The target was an FHA domain-containing protein from uncultured Acetatifactor sp.

Target sequence: MIGRKSGQGIPIQIEVYAGRCRNKTASLELHDRLTIGSAADCDIIFDDSEVAPLHSCIRVDGDQVYIEDLGSPQGTALNGMRIQGQNRLRSGETISIGPVEFGLRYARPERGIV

Starting nanobody (VHH), numbered sequentially along the chain: QVQLVESGGGLVQAGGSLRLSCAASGFTVGDETMHWYRQAPGKEREWVAAIEAYTDRTHYADSVKGRFTISRDNAKNTVYLQMNSLKPEDTAVYYCNVKLSLEPGFRIGYWGQGTQVTVSA

Computed backbone of the complex, before any changes:
């Protein structure tokens, strides 16, 4: 299994910087993807009319983590710059979707599992 | 912190039964609506069943109604899925899920790692 063991995820922390939930944090695991949106079946749910039901996702592809916009009307910004499709997502970078702005942190897995 | 661990999957003949368990920690299962989902190879994850917080009212996908029963044991902080009259179409990895509200308007979905159910013809 290249880049990630089955059943094991990357610990991530998110911190909301702007929007209704400012200064709140959450911890999750990223296995292969986490969906972000207003729909109840997303992994990270922001109940806001300017957040699309399936707005963006965070994905693992090999050793790298990506942020992807899933065709949202408002778009997804990374560090203040609107992305087209997907971009590499580094730990500590800031994501904006609609009125919500949050940071995401993760540690790299040990390379001994490749 | 929040953890969901599924178990009870296996290989079973069509028409057989299995009971899946989801042991939860980091929150109280009786205070939350709990869900089962499943994902067959090459398909999208689909919702299967739910049991509502506090009232224990249950809901099911049409494809499993009358065959599957969701329940919980609050003393063991565990949710169950009793699966009867299993069909090859029920073959999937089954996941337990809870959505916890950190604030109004901000919820996080937590998933277990899943348990494989394989139904042979």
């Amino acid at each position: 299994m290249i880049g990630r063991k089955s059943g094991q995820g990357i610990p991530i922390q998110i911190e909301v910087y702007a929007g209704r939930c400012r200064n709140k944090t959450a911890s999750l695991e990223l296995h292969d993807r986490l969906t972000i949106g207003s729909a109840a079946d997303c992994d990270i749910i922001f109940d806001d009319s300017e957040v699309a039901p399936l707005h963006s996702c965070i994905r693992v592809d090999g050793d790298q983590v990506y942020i992807e916009d899933l065709g949202s009307p408002q778009g997804t910004a990374l560090n203040g710059m609107r992305i087209q499709g997907q971009n590499r997502l580094r730990s500590g970078e800031t994501i904006s979707i609609g009125p919500v702005e949050f940071g995401l942190r993760y540690a790299r897995p040990e390379r001994g599992i490749v | 912190q929040v953890q969901l661990v599924e178990s009870g999957g296996g290989l079973v003949q069509a028409g057989g039964s299995l009971r899946l368990s989801c042991a939860a920690s980091g929150f109280t299962v009786g205070d939350e609506t709990m869900h089962w989902y499943r994902q067959a190879p090459g398909k999208e994850r689909e919702w299967v069943a739910a049991i509502e917080a506090y009232t224990d009212r249950t809901h099911y996908a049409d494809s499993v109604k009358g065959r599957f029963t969701i329940s919980r044991d609050n003393a063991k902080n565990t949710v169950y899925l009793q699966m009867n009259s299993l069909k090859p179409e029920d073959t999937a990895v089954y996941y337990c899920n809870v959505k916890l509200s950190l604030e109004p308007g901000f919820r996080i979905g937590y998933w277990g790692q899943g348990t494989q159910v394989t139904v042979s013809a």

The structures and binding effects below, however plausible, were all computed rather than measured.

The first mutant changed the binder's CDR3 with Gly105 to Pro, Phe106 to Ile and Arg107 to Lys, and from what the model said, this likely diminished binding. Proline restricts a backbone that glycine leaves flexible, but neither the mutant nor the starting design could be placed reliably on the target, so no contact explained the drop. The starting design remained the parent sequence.

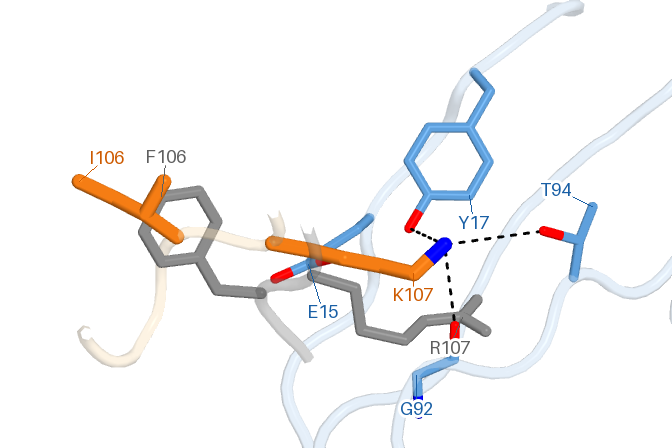
Binder Arg107 to Lys and Phe106 to Ile near target Glu15, Tyr17, Gly92 and Thr94, with the old binder overlaid on the new pose (old side chains gray, new ones orange, target residues blue). In every panel, a dashed line is a polar contact in that particular model; a bond that most other predictions lack is treated as absent in the text.

Lys99 to Val, Gly105 to Arg and Gly109 to Ala on the binder sent predicted binding down against the parent sequence. These edits moved a positive charge along CDR3 and replaced two flexible glycines. The binding mode stayed uncertain, and no single edit could be blamed.

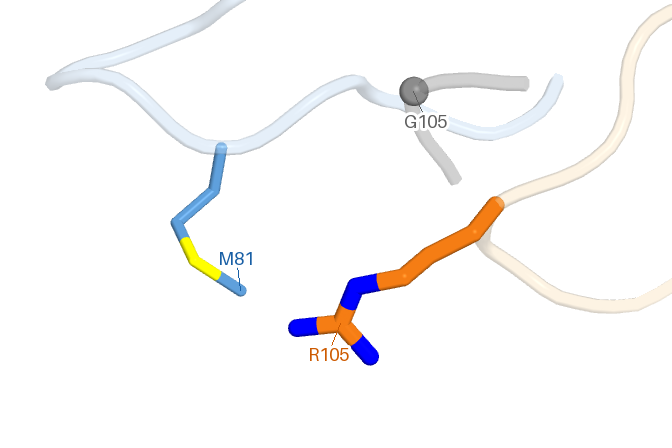
Binder Gly105 to Arg near target Met81, with the old binder overlaid on the new pose.

The calculations indicated that Lys99 to Met disfavored complex formation. Methionine kept a long side chain at this CDR3 position while dropping the charge, but there was no dependable structure to show why that hurt.

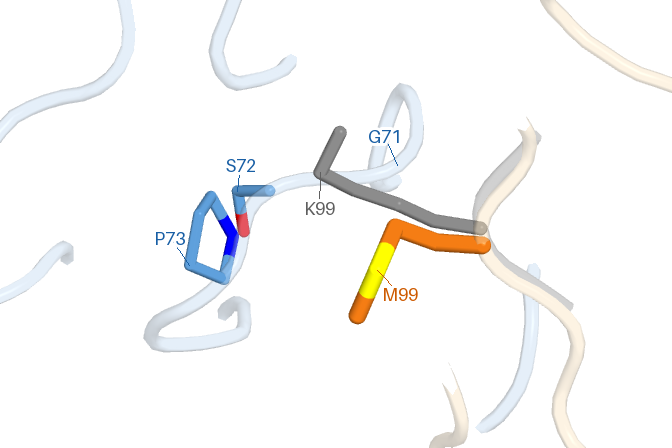
Binder Lys99 to Met near target Gly71, Ser72 and Pro73, with the old binder superimposed on the new pose.

Tyr110 to Phe, at the end of CDR3, gave a worse predicted binder. Only the ring's hydroxyl was removed, and with both poses in doubt, its role could not be read.

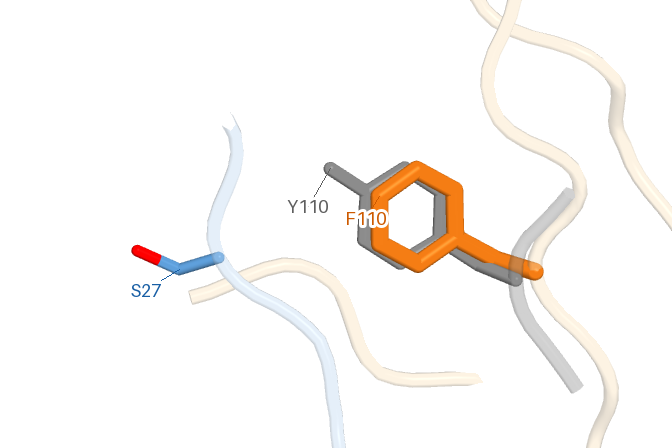
Binder Tyr110 to Phe beside target Ser27.

According to the model, Gly109 to Asp likely weakened binding. It added a negative charge to CDR3 and reduced backbone freedom, though again no trustworthy contacts showed which mattered.

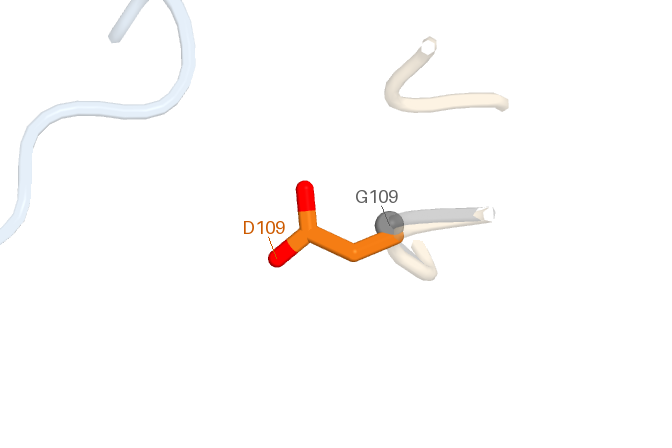
Binder Gly109 to Asp, with the old binder overlaid on the new pose and no target residue close enough to draw.

With Leu102 to Met, Ile108 to Met and Tyr110 to Phe, computed binding fell below that of the parent sequence. Two branched CDR3 side chains became flexible, unbranched ones and the ring lost its hydroxyl, but the nanobody still had no clear place on the target.

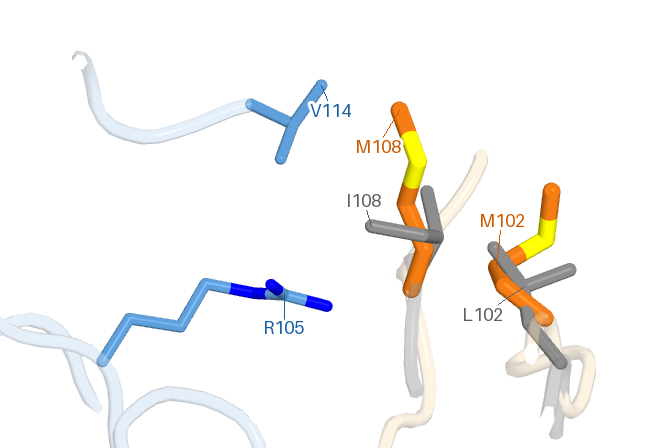
Binder Ile108 to Met and Leu102 to Met near target Arg105 and Val114, with the old binder laid over the new pose.

Phe106 to Glu was calculated to disfavor the complex. It traded an aromatic ring in the middle of CDR3 for a carboxylate, which is costly to bury, although the poses were too uncertain to confirm that explanation.

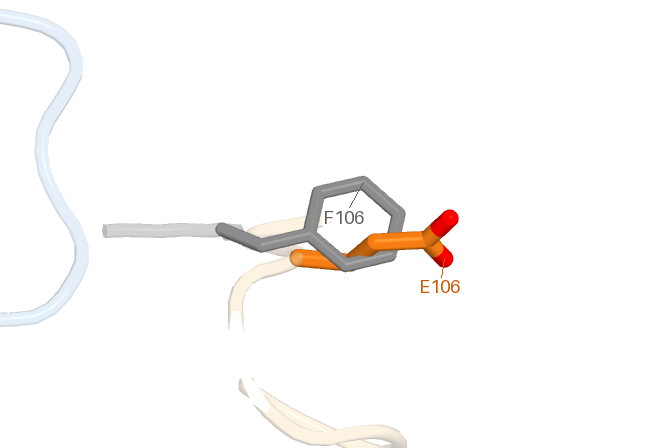
Binder Phe106 to Glu, with the old binder superimposed on the new pose and no target residue within drawing range.

Phe106 to Lys also made a worse binder in the prediction, again without a settled pose. Since both charges fared poorly, a reasonable inference was that this position preferred a hydrophobic side chain. None of the edits so far was kept.

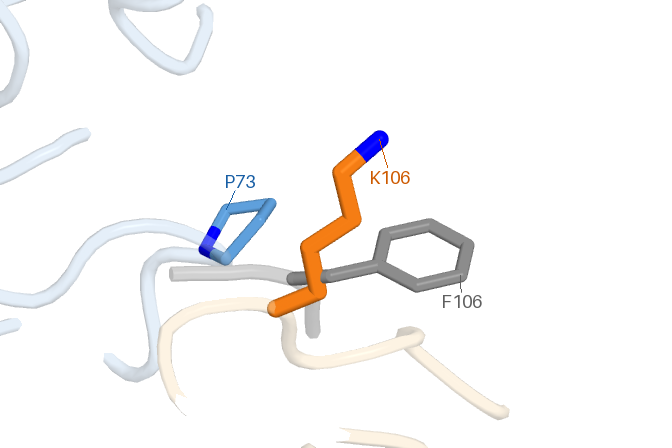
Binder Phe106 to Lys near target Pro73, with the old binder overlaid on the new pose.

Going by the model, Glu103 to Val likely enhanced binding by a large margin. A well-defined complex appeared for the first time, with Val103 in CDR3 resting against target Lys24. Further along the loop, binder Phe106 sat among hydrophobic target side chains, while binder Arg107 and Gly109 made backbone hydrogen bonds to target Ile45 and Asp43, respectively.

A glutamate might seem the natural partner for a lysine, but lysine also has a long hydrocarbon stem that valine can lie against. Removing the charge plausibly made it easier for the loop to settle on a largely nonpolar patch. This mutant became the parent sequence.

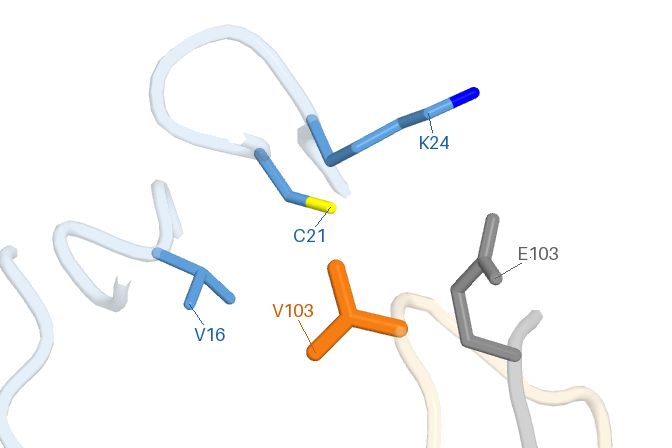
Binder Glu103 to Val with target Val16, Cys21 and Lys24.

Phe106 to Trp on the binder took predicted binding far below that of the parent sequence. The phenylalanine had nestled among target Val16, Ile44, Phe46, Val100 and Phe102, all hydrophobic strand residues. With tryptophan the complex was no longer well defined, suggesting that the larger indole did not fit this pocket.

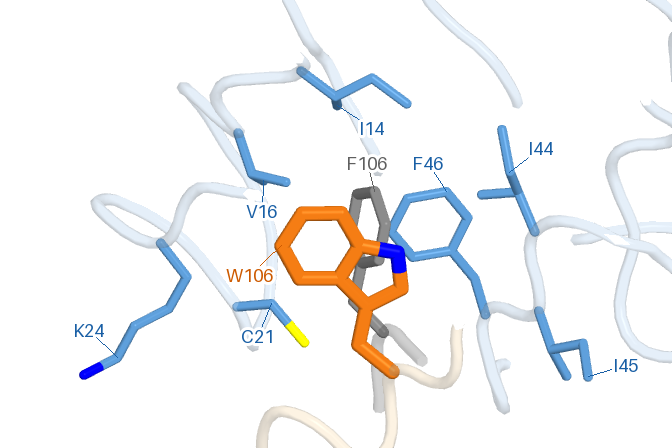
Binder Phe106 to Trp among target Ile14, Val16, Cys21, Lys24, Ile44, Ile45 and Phe46.

The calculations indicated that Ile108 to Val disfavored complex formation. Isoleucine at this CDR3 position had reached target Ala26, Leu28 and Ile44, whereas valine touched only Leu28. The pose also shifted, and binder Leu102 lost contact with target Val16. Isoleucine's extra carbon apparently helped span the space between the target's strands, and it was retained.

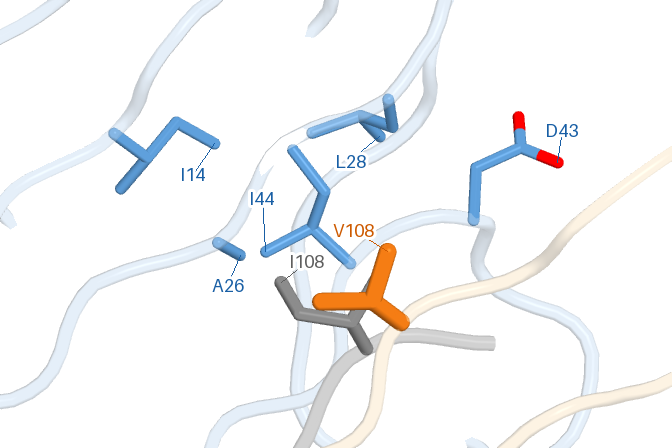
Binder Ile108 to Val with target Ile14, Ala26, Leu28, Asp43 and Ile44.

Arg107 to Asn produced a far worse predicted binder. The arginine had paired its backbone with target Ile45, lain against that residue and formed a salt bridge with target Asp47. The mutant could not be placed with confidence and was dropped. Asparagine can make the same backbone bond in principle, so the lost reach and positive charge were the likelier causes.

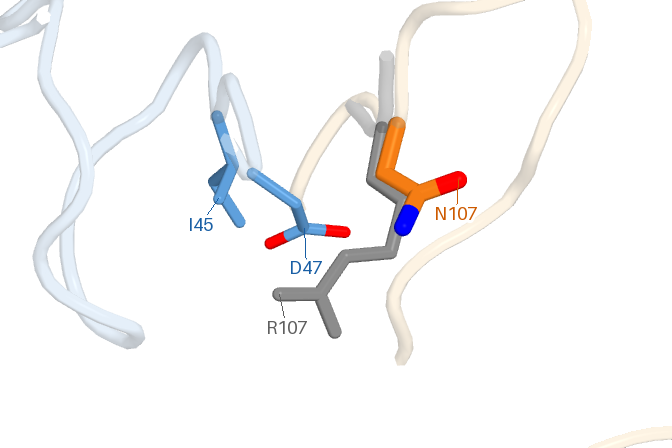
Binder Arg107 to Asn near target Ile45 and Asp47, with the mutant overlaid on the earlier pose.

From what the model said, Gly30 to Arg in CDR1, together with Ser101 to Pro and Val103 to Gly in CDR3, likely had little effect on binding. Binder positions 30 and 101 had no consistent target contact before or after, and Gly103 only grazed target Lys24. Binder Leu102 came away from target Val16, Lys24 and Thr25, but binder Pro104 picked up target Arg20 and Cys21, and binder Phe106 also reached Cys21.

The new contacts may have offset the lost ones. That glycine was tolerated here also hinted that the earlier gain at position 103 owed much to removing glutamate, though the accompanying edits left this uncertain. The parent sequence stayed as it was.

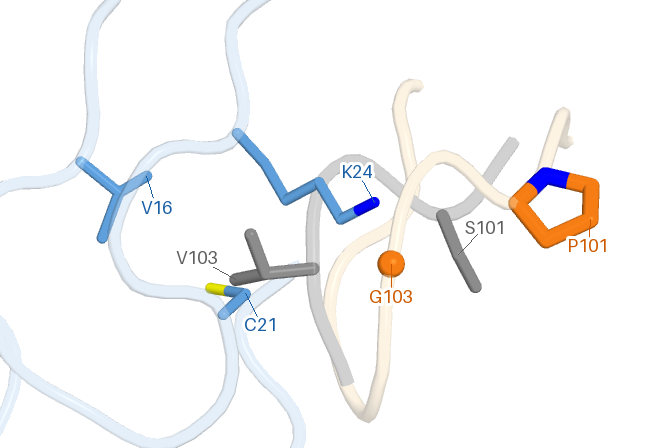
Binder Val103 to Gly and Ser101 to Pro with target Val16, Cys21 and Lys24.

With Phe106 to Ile, Arg107 to Glu and Gly109 to Ala, modelled binding dropped sharply against the parent sequence. The original residues had filled the hydrophobic pocket, bridged to target Asp47 and paired with the target's backbone, and no reliable pose survived their replacement. Repulsion between binder Glu107 and target Asp47 was a plausible contributor, but the edits were not separated, and none was kept.

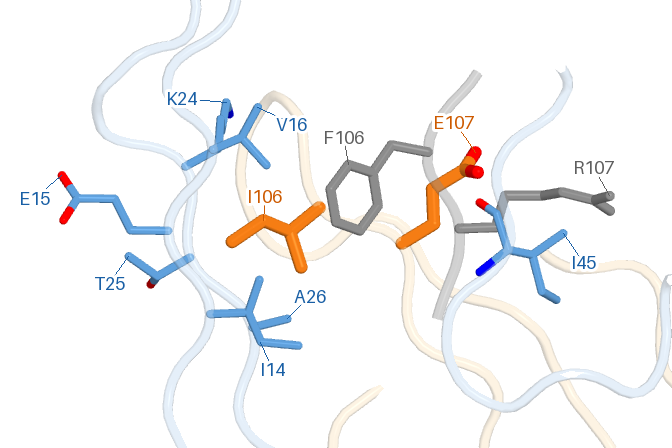
Binder Arg107 to Glu and Phe106 to Ile overlaid on the earlier pose, with target residues including Ile14, Val16, Lys24 and Ile45.

The calculations indicated that Phe106 to Met favored complex formation. Methionine kept the contacts with target Val16, Ile44, Phe46 and Phe102, though not with Val100, and binder framework residue Arg45 gained a contact with target Ile2. The pocket evidently did not require an aromatic ring. A flexible hydrophobic chain may have adapted to it better than rigid phenylalanine or bulky tryptophan. Met106 joined Val103 in the parent sequence.

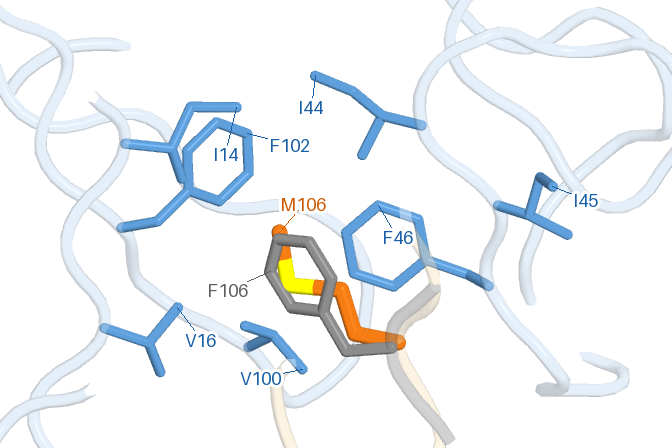
Binder Phe106 to Met among target Ile14, Val16, Ile44, Ile45, Phe46, Val100 and Phe102.

Thr55 to Ser in CDR2, combined with Lys99 to Val and Gly109 to Ala in CDR3, gave a much worse binder in the model. Binder Thr55 had made no lasting contact, Lys99 had leaned on target Ala40 and Ile45, and Gly109 had hydrogen bonded to the backbone of target Asp43. The mutant's placement became uncertain. The CDR3 edits were the more natural suspects because they lay at the interface, but the cause was not isolated, and the set was discarded.

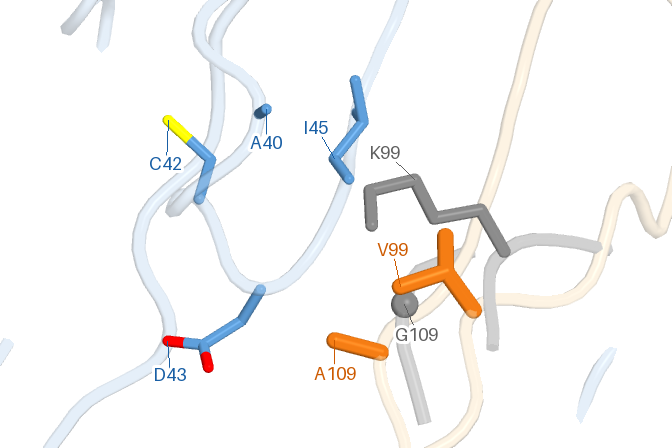
Binder Gly109 to Ala and Lys99 to Val with target Ala40, Cys42, Asp43 and Ile45.

According to the model, Val103 to Thr, Gly105 to Leu and Ile108 to Leu likely diminished binding severely. In the parent sequence, Val103 touched target Val16 and Lys24, Gly105 made a backbone hydrogen bond with target Asp47, and Ile108 contacted target Leu28 and Ile44. The mutant had no convincing binding mode and was not kept. Leucine at 105 may have disturbed a backbone shape that glycine allowed, although the new hydroxyl at 103 or the altered branching at 108 could also have contributed.

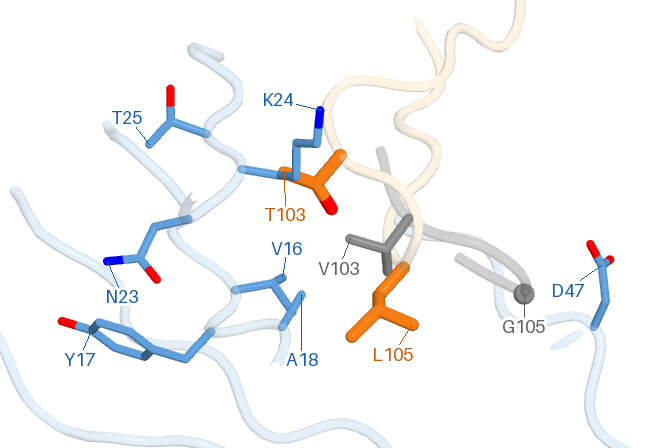
Binder Gly105 to Leu and Val103 to Thr overlaid on the earlier pose, with target residues including Val16, Tyr17, Lys24 and Asp47.

Lys99 to Val, Ser101 to Pro and Gly109 to Lys on the binder brought predicted binding up against the parent sequence. Lys109 preserved the backbone bond to target Asp43, lay against that residue and added hydrogen bonds to the backbone of target Ala40, Asp41 and Cys42. Binder Val99 kept target Ile45 but no longer reached Ala40, and Pro101, like the serine before it, made no steady contact. The contact between binder Arg45 and target Ile2 disappeared.

Lysine's amino group suits the backbone carbonyls of an acidic loop, which made Lys109 an appealing explanation. Val99 had also appeared in unfavorable mutants carrying Ala109, so perhaps giving up glycine paid only when the new side chain could bond to that loop. Pro101 might also have helped by stiffening CDR3, so the credit belonged to the combination. All three edits were carried forward.

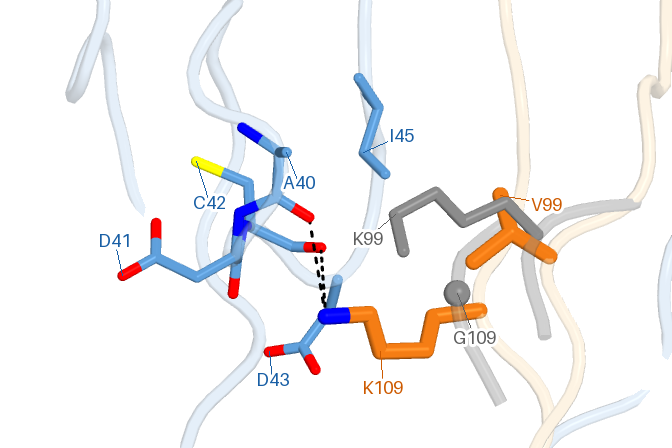
Binder Gly109 to Lys and Lys99 to Val with target Ala40, Asp41, Cys42, Asp43 and Ile45.

The calculations indicated that Leu102 to Ile, Ile108 to Leu and Tyr110 to Phe strongly disfavored complex formation. Binder Leu102 had covered target Val16, Lys24, Thr25 and Ala26, while isoleucine kept only Lys24 and Thr25. Binder Val103 also exchanged target Val16 for Ala18.

Elsewhere the contacts grew. Binder Leu108 added target Val16 to Leu28 and Ile44, binder Phe110 added target Ala26 to Leu28, and binder Lys109 came to rest against target Asp41. Poorer packing around binder position 102 may have mattered, but the contacts alone did not explain so large a drop, and the parent sequence was retained.

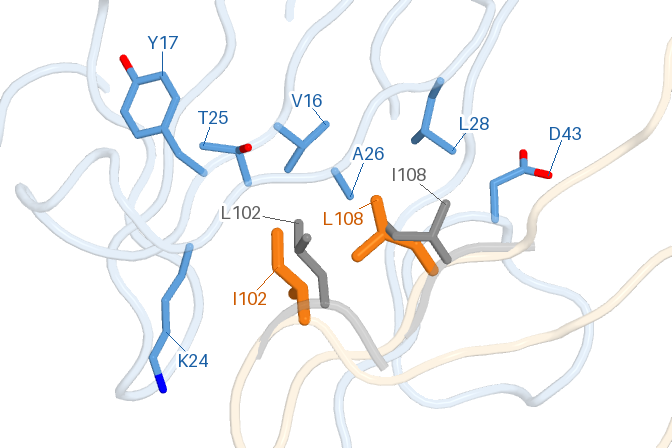
Binder Leu102 to Ile and Ile108 to Leu with target Val16, Tyr17, Lys24, Thr25, Ala26, Leu28 and Asp43.

The best design overall carried Lys99 to Val, Ser101 to Pro, Glu103 to Val, Phe106 to Met and Gly109 to Lys. It was predicted to bind far better than the starting nanobody, through a confidently modelled interface.

Final sequence: QVQLVESGGGLVQAGGSLRLSCAASGFTVGDETMHWYRQAPGKEREWVAAIEAYTDRTHYADSVKGRFTISRDNAKNTVYLQMNSLKPEDTAVYYCNVVLPLVPGMRIKYWGQGTQVTVSA

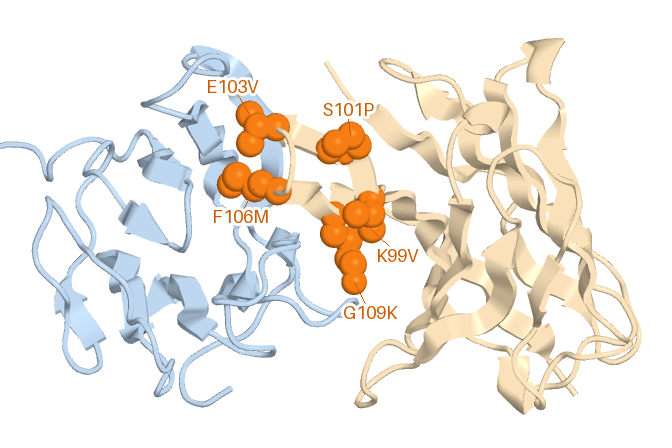
The whole final complex, with the target in pale blue, the binder in pale orange and the side chains that differ from the start as orange spheres.

What the predictions favored against this target was a CDR3 that paired with the target's backbone while laying hydrophobic side chains across its strands. Binder Gly105, Arg107 and Lys109 supplied the pairing, with target Asp47, Ile45 and Asp43, respectively. Long, positive side chains suited this acidic stretch, with Arg107 bridging to Asp47 and Lys109, favored in company with Val99 and Pro101, bonding to the target loop from Ala40 to Cys42.

For the packing, binder position 106 did best with methionine, which ended up against target Ile44, Phe46 and Phe102, and position 108 with isoleucine, against target Leu28 and Ile44. Binder Leu102 and Val103 provided nonpolar cover around target Val16 and Lys24, while binder Val99 and Tyr110 rested on target Ile45 and Leu28, respectively.

Single edits argued against glutamate at binder position 103, tryptophan or a charge at 106, a short neutral residue such as asparagine at 107, and the smaller valine at 108. The evidence against replacing Gly105, using alanine at 109, or swapping leucine and isoleucine at 102 and 108 came only from combined edits, so those were less certain things to avoid.